Mutating an antibody Fv against a DUF4177 domain

A lysine in a helix of the target lay where the two antibody chains met, touched by both. The target was a DUF4177 domain-containing protein from Acidobacteriota. All structures and effects on binding here came from prediction, and nothing was measured.

Target sequence: MTKWQYRTVDWGEVRKIGAKVTGEDFIDANVDAGLNTIGSEGWELVGVYVDGYTEHRTNKGVELLSSSRYVKYTFKRVAPEQS

Starting Fv: VH: EVQLQESGPSLVKPSQTLSLTCSVTGDSVSSGFWSWIRKFPGNKLEYMGYILYDGKARYHPSLKSRISITRDTSKNQYYLQLNSVTTEDTATYYCASVLDKVWGAGTTVTVSS VL: DIVLTQSPATLSVTPGDSVSLSCRASQSIYEDLHWYQQKSHESPRLLIKYAFSLESGIPSRFSGSGSGTDFTLSINSVETEDFGMYFCQQDYGAIDTFGGGTKLEIK

Here is the predicted structure of the unmutated complex.
């Protein structure tokens, strides 16, 4: 029976991994570089989702604000063999 | 558990090349990212650079002209070379995993005539 | 370089006291701030990742807070094993930087 191992990281972590690879702090390619790095260790991306919001109260009411830090990437790979 | 251990000379003469080895156990130097960090007298820390999983290296701009970070995957080791040292390079040198933020024990290097 | 400024340089306290250590960044680094402890003749030990996430095996008397430019490490009821150096580190940019450290010493 196949057993799965899961790993979840946020967009900020993916970006930072990518920035280490590219050497550039603020380029679009950093997300791809981060994802490719995680993938090179056998991880398959299985979901991207928003897992939180920030409330911002104004004189016009309450707004729900999302940010890239609430964006989560969940990966899977075949779990290591265990005795 | 990933573990890192620095080795190399404790004394280097000015103008020579400082060469250090980091031996890694519990993980592979061909995965992840691996760094060198130094602590000067007075406790100032400097991130010198790192080597990527594919063998490319990135360096602090102030050291770019005289630093080299390389690896040997068959020995599970990575290396620091710092050319043309001066007394201002006297420090404790650490190797560290970038992603796990685990450090070696450190090795003190004195640059002196 | 993103400059991290730690204050105070030295804190002299009695075991049982509660303390706060400050780290200020020269620009916003969001939550990409990490705290280390270094005792004499030991390597740095990671205490807190991402401003507030306590590492496994670290006593719950340690906590972190802050975001953006102002960060705090708090120790509730200092114990004798807590004396030593404390450093902050940012990894928001491709090249990391460190604060100058705070020495926690017995009064």
């Amino acid at each position: 029976m196949t057993k799965w191992q899961y790993r979840t990281v946020d967009w900020g972590e993916v970006r930072k991994i990518g920035a280490k690879v590219t050497g550039e702090d603020f380029i679009d390619a950093n997300v791809d570089a981060g994802l490719n790095t995680i993938g090179s260790e056998g991880w398959e991306l299985v979901g991207v989702y928003v897992d939180g919001y920030t409330e911002h109260r104004t004189n016009k009411g309450v707004e729900l604000l999302s940010s890239s830090r609430y964006v989560k990437y969940t990966f899977k790979r075949v779990a290591p063999e265990q005795s | 558990e990933v573990q890192l251990q620095e080795s190399g000379p404790s004394l280097v003469k000015p103008s020579q090349t400082l060469s250090l080895t980091c031996s890694v156990t519990g993980d592979s130097v061909s995965s992840g990212f691996w760094s060198w960090i130094r602590k000067f007298p007075g406790n100032k820390l400097e991130y010198m650079g790192y080597i990527l999983y594919d063998g490319k290296a990135r360096y602090h701009p102030s050291l770019k002209s005289r630093i080299s970070i390389t690896r040997d995957t068959s020995k599970n080791q990575y290396y620091l070379q710092l050319n043309s040292v001066t007394t201002e390079d006297t420090a404790t040198y650490y190797c560290a995993s970038v992603l796990d933020k685990v450090w070696g024990a450190g090795t003190t290097v004195t640059v002196s005539s | 370089d993103i400059v991290l400024t730690q204050s105070p340089a030295t804190l002299s306290v009695t075991p049982g006291d509660s303390v706060s250590l400050s780290c200020r960044a020269s620009q916003s680094i969001y939550e990409d701030l990490h705290w280390y402890q270094q005792k004499s003749h030991e390597s740095p030990r990671l205490l807190i990742k991402y401003a507030f996430s306590l590492e496994s095996g670290i006593p719950s008397r340690f906590s972190g807070s802050g975001s953006g430019t102002d960060f705090t490490l708090s120790i509730n009821s200092v114990e004798t094993e807590d004396f030593g150096m404390y450093f902050c580190q940012q990894d928001y940019g491709a090249i990391d930087t460190f604060g100058g450290g705070t020495k926690l010493e017995i009064k």

Numbering is sequential along each chain, not by an antibody scheme. The lysine, target K20, lay against heavy-chain F33, Y50 and V98 and formed a salt bridge with light-chain D96. Light-chain D32 and D91 paired with target K16, while heavy-chain R58 and light-chain A94 reached the target loop following the helix.

According to the prediction, the heavy-chain R58K mutant bound no differently from the starting design. In CDR-H2, arginine had hydrogen-bonded to the backbone of target V21 and T22, whereas lysine only grazed that stretch. Those bonds seemed dispensable, and the starting design stayed.

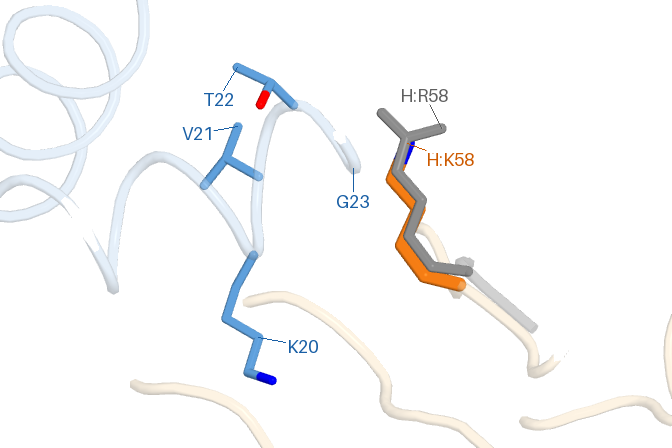
Heavy-chain R58K beside target K20, V21, T22 and G23, with the old side chain gray, the new one orange and target residues blue. Dashes in these pictures mark polar contacts in a single prediction; the text follows the consensus of the predictions, so the two can differ.

Taken together, heavy-chain Y50S and Y53G with light-chain A94F appeared to disfavor predicted binding strongly. The mutant could not be placed reliably, so its contacts were unknown. It removed the rings that had touched target K20 and T37 and added bulk near target G23. Any of these could have hurt, and none was kept.

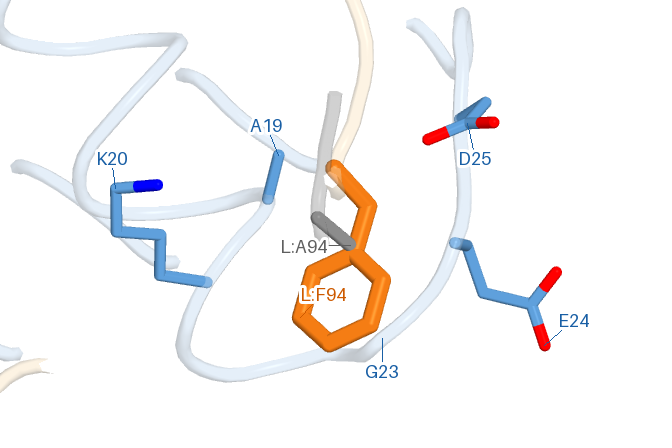
Light-chain A94F with target A19, K20, G23, E24 and D25.

Status of light-chain Y30L with G93T: predicted affinity improved over the starting design. Leucine gave up the CDR-L1 tyrosine's contact with target R69, while threonine in CDR-L3 rested against target D25, which glycine had hardly reached. The added side chain may have filled a gap, though neither mutation was tested alone. This became the best design so far.

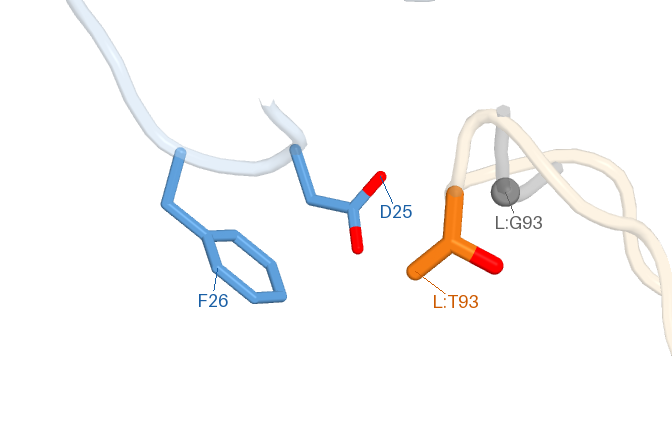
Light-chain G93T with target D25 and F26.

The mutant combining heavy-chain F33Y with light-chain Y92F and A94L was predicted to bind worse than the best design so far. The new tyrosine in CDR-H1 hydrogen-bonded to the backbone of target I17 but lost touch with V21. Light-chain F92 kept its backbone bond to target R15, and L94 added contact with target A19, K20 and D25. The contacts did not clearly explain the decline, and the mutant was dropped.

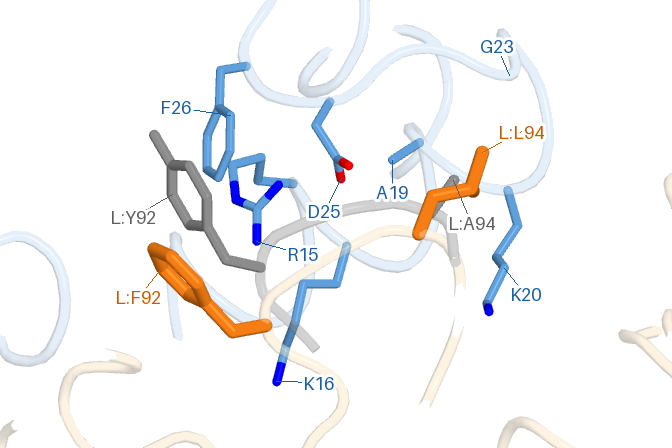
Light-chain A94L and Y92F with target R15, K16, A19, K20, G23, D25 and F26.

Taken on its own, heavy-chain R58Y appeared neutral for predicted binding. Tyrosine kept the backbone bonds to target V21 and T22 and also leaned on V21, but heavy-chain F33 left target I17 and heavy-chain Y53 no longer rested on target T37. Gains and losses may have cancelled, and arginine stayed.

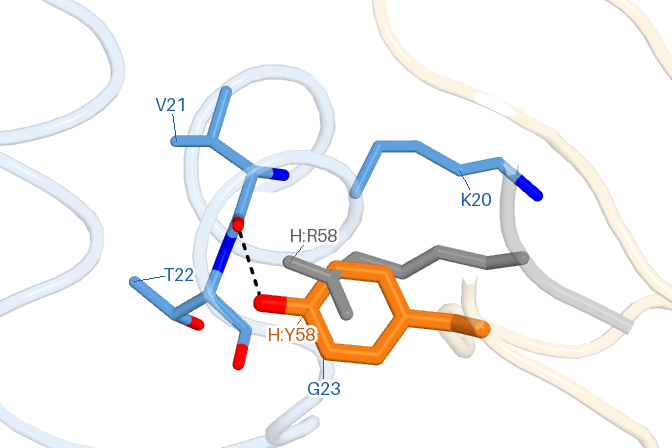
Heavy-chain R58Y with target K20, V21, T22 and G23.

Status of heavy-chain R58Y with light-chain E31S: predicted affinity was retained from the best design so far. The tyrosine sat as before. Light-chain E31 by now only brushed target R69, and serine found no lasting partner, so there was probably little to lose. Neither mutation was kept.

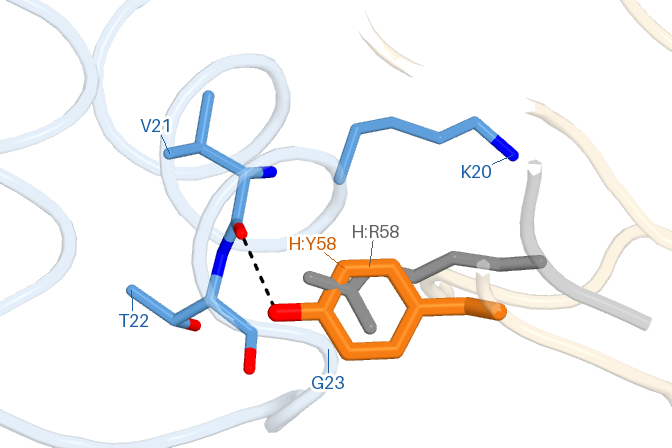
Heavy-chain R58Y near target K20, V21, T22 and G23.

According to the prediction, the mutant carrying heavy-chain Y50R and light-chain E31D bound far worse. No dependable pose emerged. The light-chain mutation shortened an acid that was hardly engaged, whereas arginine replaced a ring lying on target K20. Putting a positive charge beside that lysine was the likelier cause, and the pair was discarded.

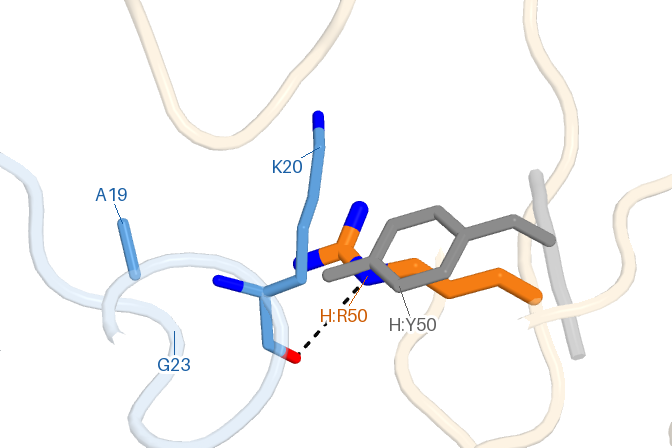
Heavy-chain Y50R with target A19, K20 and G23.

Together, heavy-chain Y50I and light-chain Y50F appeared to leave predicted binding about the same. Isoleucine lost the hydrogen bond to the backbone of target K20 but still lay against that residue, suggesting that nonpolar bulk mattered more than the hydroxyl. In CDR-L2, phenylalanine gave up the tyrosine's bond to target K16 and rested on target E13. Both tyrosines stayed.

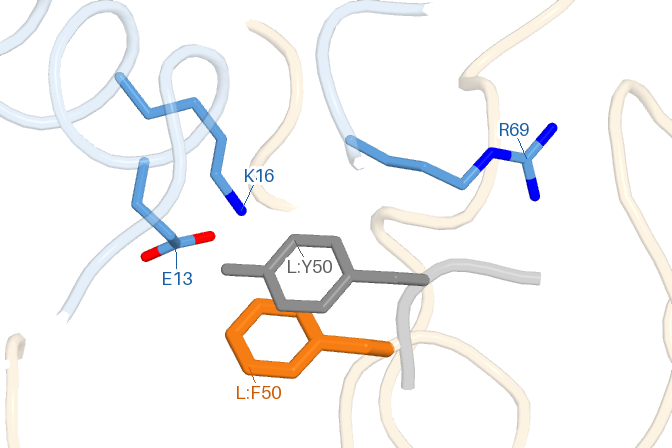
Light-chain Y50F with target E13, K16 and R69.

Status of heavy-chain Y50Q with Y53L: predicted affinity fell far below that of the best design so far. The complex could not be modelled with confidence, and the pair was dropped. Leucine could not repeat the hydrogen bond from heavy-chain Y53 to target T37. Still, serine, arginine and glutamine at heavy-chain 50 had all accompanied large losses while isoleucine had not, which suggested a need for a sizeable hydrophobic group over target K20.

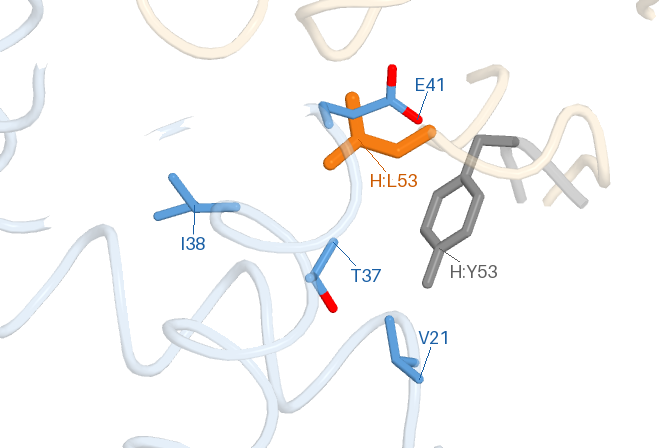
Heavy-chain Y53L with target V21, T37, I38 and E41.

The light-chain A94V mutant was predicted to bind better than the best design so far. Valine preserved the backbone bonds to target K20 and D25 and the contact with G23, and additionally touched A19 and D25. Elsewhere, light-chain Y50 gained a bond to target E13 and heavy-chain V98 left target K20. A small branched side chain seemed to fit the loop well, whereas leucine and phenylalanine had appeared only in poorer combined mutants. A94V was carried forward.

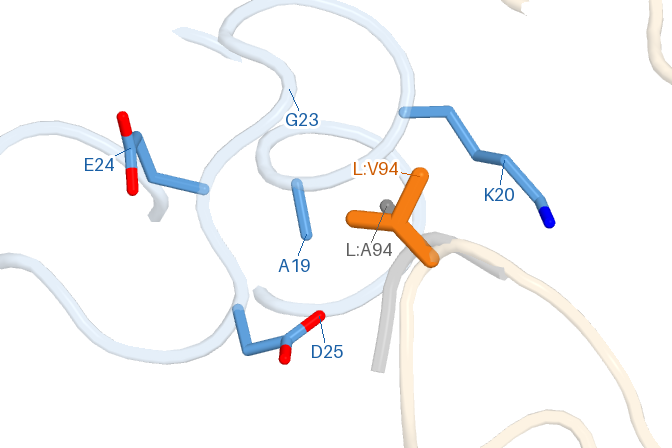
Light-chain A94V with target A19, K20, G23, E24 and D25.

On its own, heavy-chain F33S appeared to disfavor predicted binding. Phenylalanine had spanned target I17, K20, V21 and T37, while serine held none of them. Heavy-chain L52, V98 and L99 picked up contacts with target K20 or I17, but apparently could not replace the ring on this largely nonpolar patch. Phenylalanine stayed.

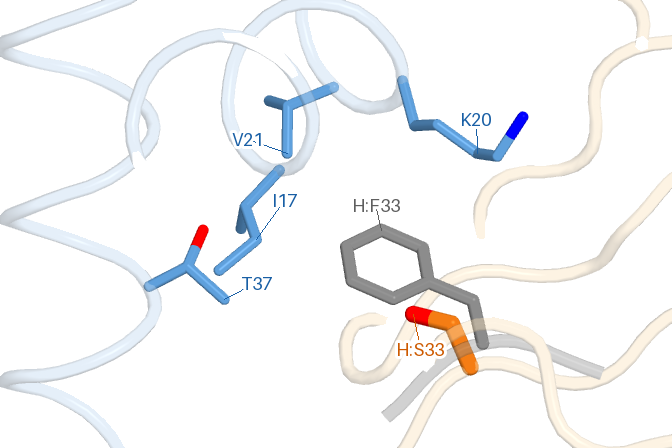
Heavy-chain F33S with target I17, K20, V21 and T37.

Status of heavy-chain R58Y with light-chain E31R and D32M: predicted affinity improved over the best design so far. Light-chain E31, which had regained a salt bridge with target R69, became an arginine paired with target D10 and E13. Methionine traded the aspartate's salt bridge to target K16 for a broad contact along G12, E13 and K16, and light-chain L30 now reached target W11. Heavy-chain Y58 sat as before. Since R58Y had been neutral earlier, the CDR-L1 pair probably drove the gain by better matching the acidic start of the helix. All three mutations were carried forward.

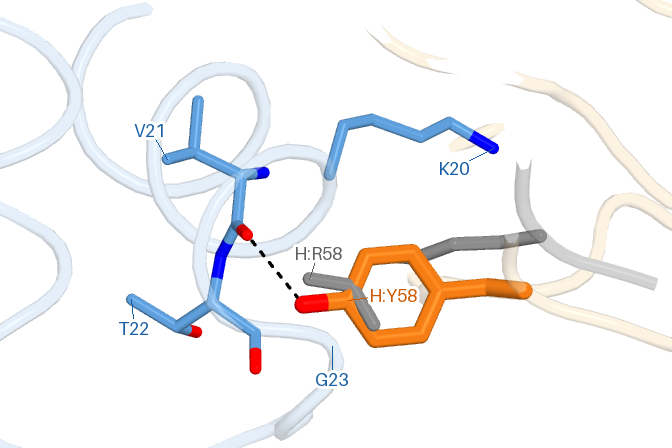
Heavy-chain R58Y alongside target K20, V21, T22 and G23.

According to the prediction, the mutant with heavy-chain L52F and Y58I and light-chain Y50F bound far worse. Heavy-chain F52 touched target V21 as leucine had, but I58 lost the backbone bonds to V21 and T22 and scarcely reached G23. Light-chain F50 lost the bonds to target E13 and K16. Similar losses had been tolerated separately in earlier designs, so their combination, or crowding by F52, may have been responsible. None was kept.

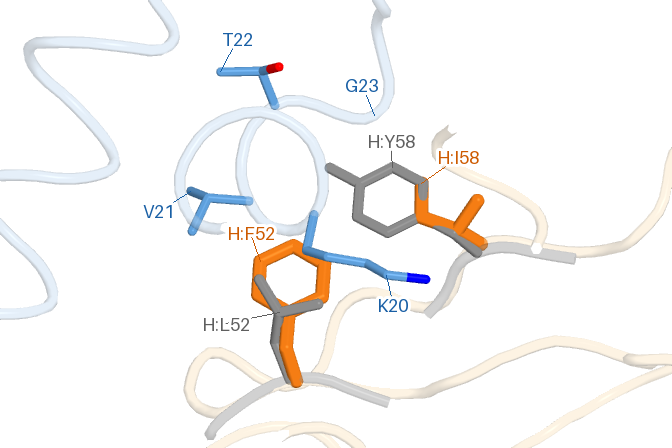
Heavy-chain Y58I and L52F with target K20, V21, T22 and G23.

As a set, heavy-chain S30A and Y53P with light-chain Y92F appeared neutral for predicted binding. Heavy-chain 30 was off the interface with either residue, and heavy-chain Y53 now only skimmed target V21 and T37, so proline gave up little. Light-chain F92 kept the tyrosine's contacts with target R15 and F26. The set was not adopted.

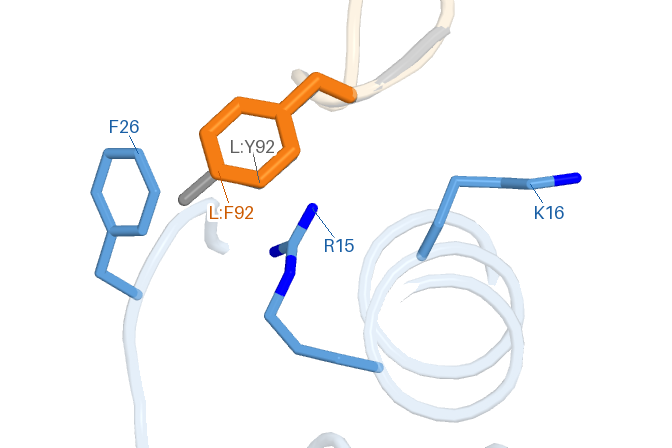
Light-chain Y92F with target R15, K16 and F26.

Status of light-chain Y92F alone: predicted affinity was retained. The ring still lay against target R15 and F26, and the bond to R15 came from the antibody's backbone, so the hydroxyl seemed unnecessary. This also cast suspicion on heavy-chain F33Y or light-chain A94L in the earlier mutant that shared Y92F. Tyrosine stayed.

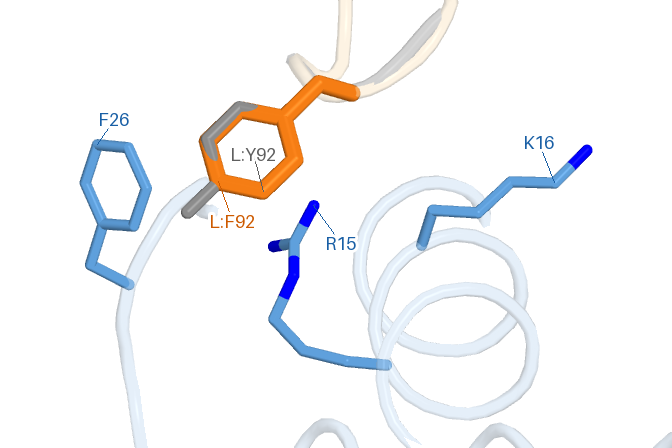
Light-chain Y92F near target R15, K16 and F26.

The light-chain D96T mutant was predicted to bind worse than the best design so far. Aspartate in CDR-L3 had formed a salt bridge with target K20, which threonine hardly reached. Light-chain D91 took up a bridge to that lysine, but light-chain M32 left target K16 and heavy-chain Y58 no longer leaned on target V21. The substitute pairing seemed insufficient, and aspartate stayed.

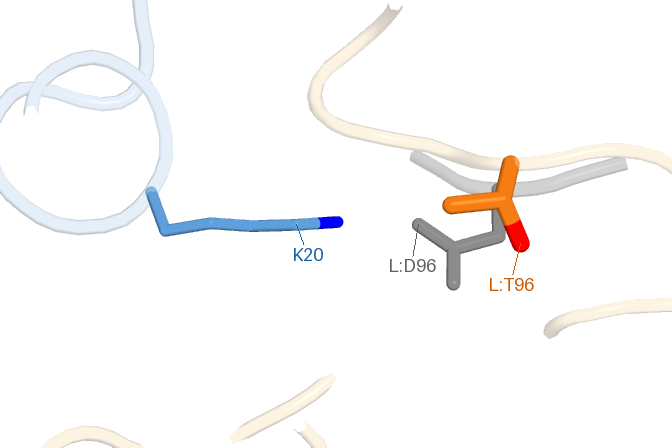
Light-chain D96T with target K20.

The best design overall carried heavy-chain R58Y and light-chain Y30L, E31R, D32M, G93T and A94V. It was predicted to bind far better than the start, with moderate confidence in the modelled interface.

Final Fv: VH: EVQLQESGPSLVKPSQTLSLTCSVTGDSVSSGFWSWIRKFPGNKLEYMGYILYDGKAYYHPSLKSRISITRDTSKNQYYLQLNSVTTEDTATYYCASVLDKVWGAGTTVTVSS VL: DIVLTQSPATLSVTPGDSVSLSCRASQSILRMLHWYQQKSHESPRLLIKYAFSLESGIPSRFSGSGSGTDFTLSINSVETEDFGMYFCQQDYTVIDTFGGGTKLEIK

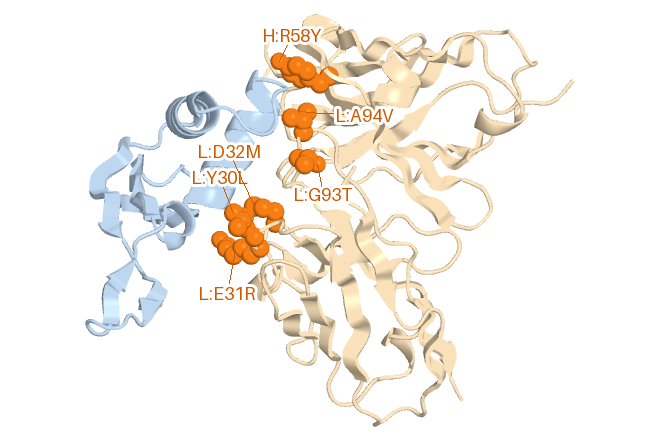
The whole final complex, with the target pale blue, the Fv pale orange and side chains that differ from the start as orange spheres.

The predictions favored enclosing target K20 with an aromatic ring at heavy-chain 33, a sizeable hydrophobic residue at heavy-chain 50 and an acid at light-chain 96. Along the target loop they favored valine at light-chain 94 and, less certainly, threonine at 93. At the start of the helix they favored light-chain R31 facing target D10 and E13 together with M32 lying alongside, while light-chain D91 remained paired with target K16. Light-chain 92 accepted tyrosine or phenylalanine, and heavy-chain 58 accepted arginine, lysine or tyrosine.

The clearest things to avoid were shrinking heavy-chain F33 to serine and removing the charge of light-chain D96. On evidence from combined mutants only, the predictions also disfavored small, polar or positive residues at heavy-chain 50, anything larger than valine at light-chain 94, and changing heavy-chain L52, heavy-chain Y58 and light-chain Y50 at once.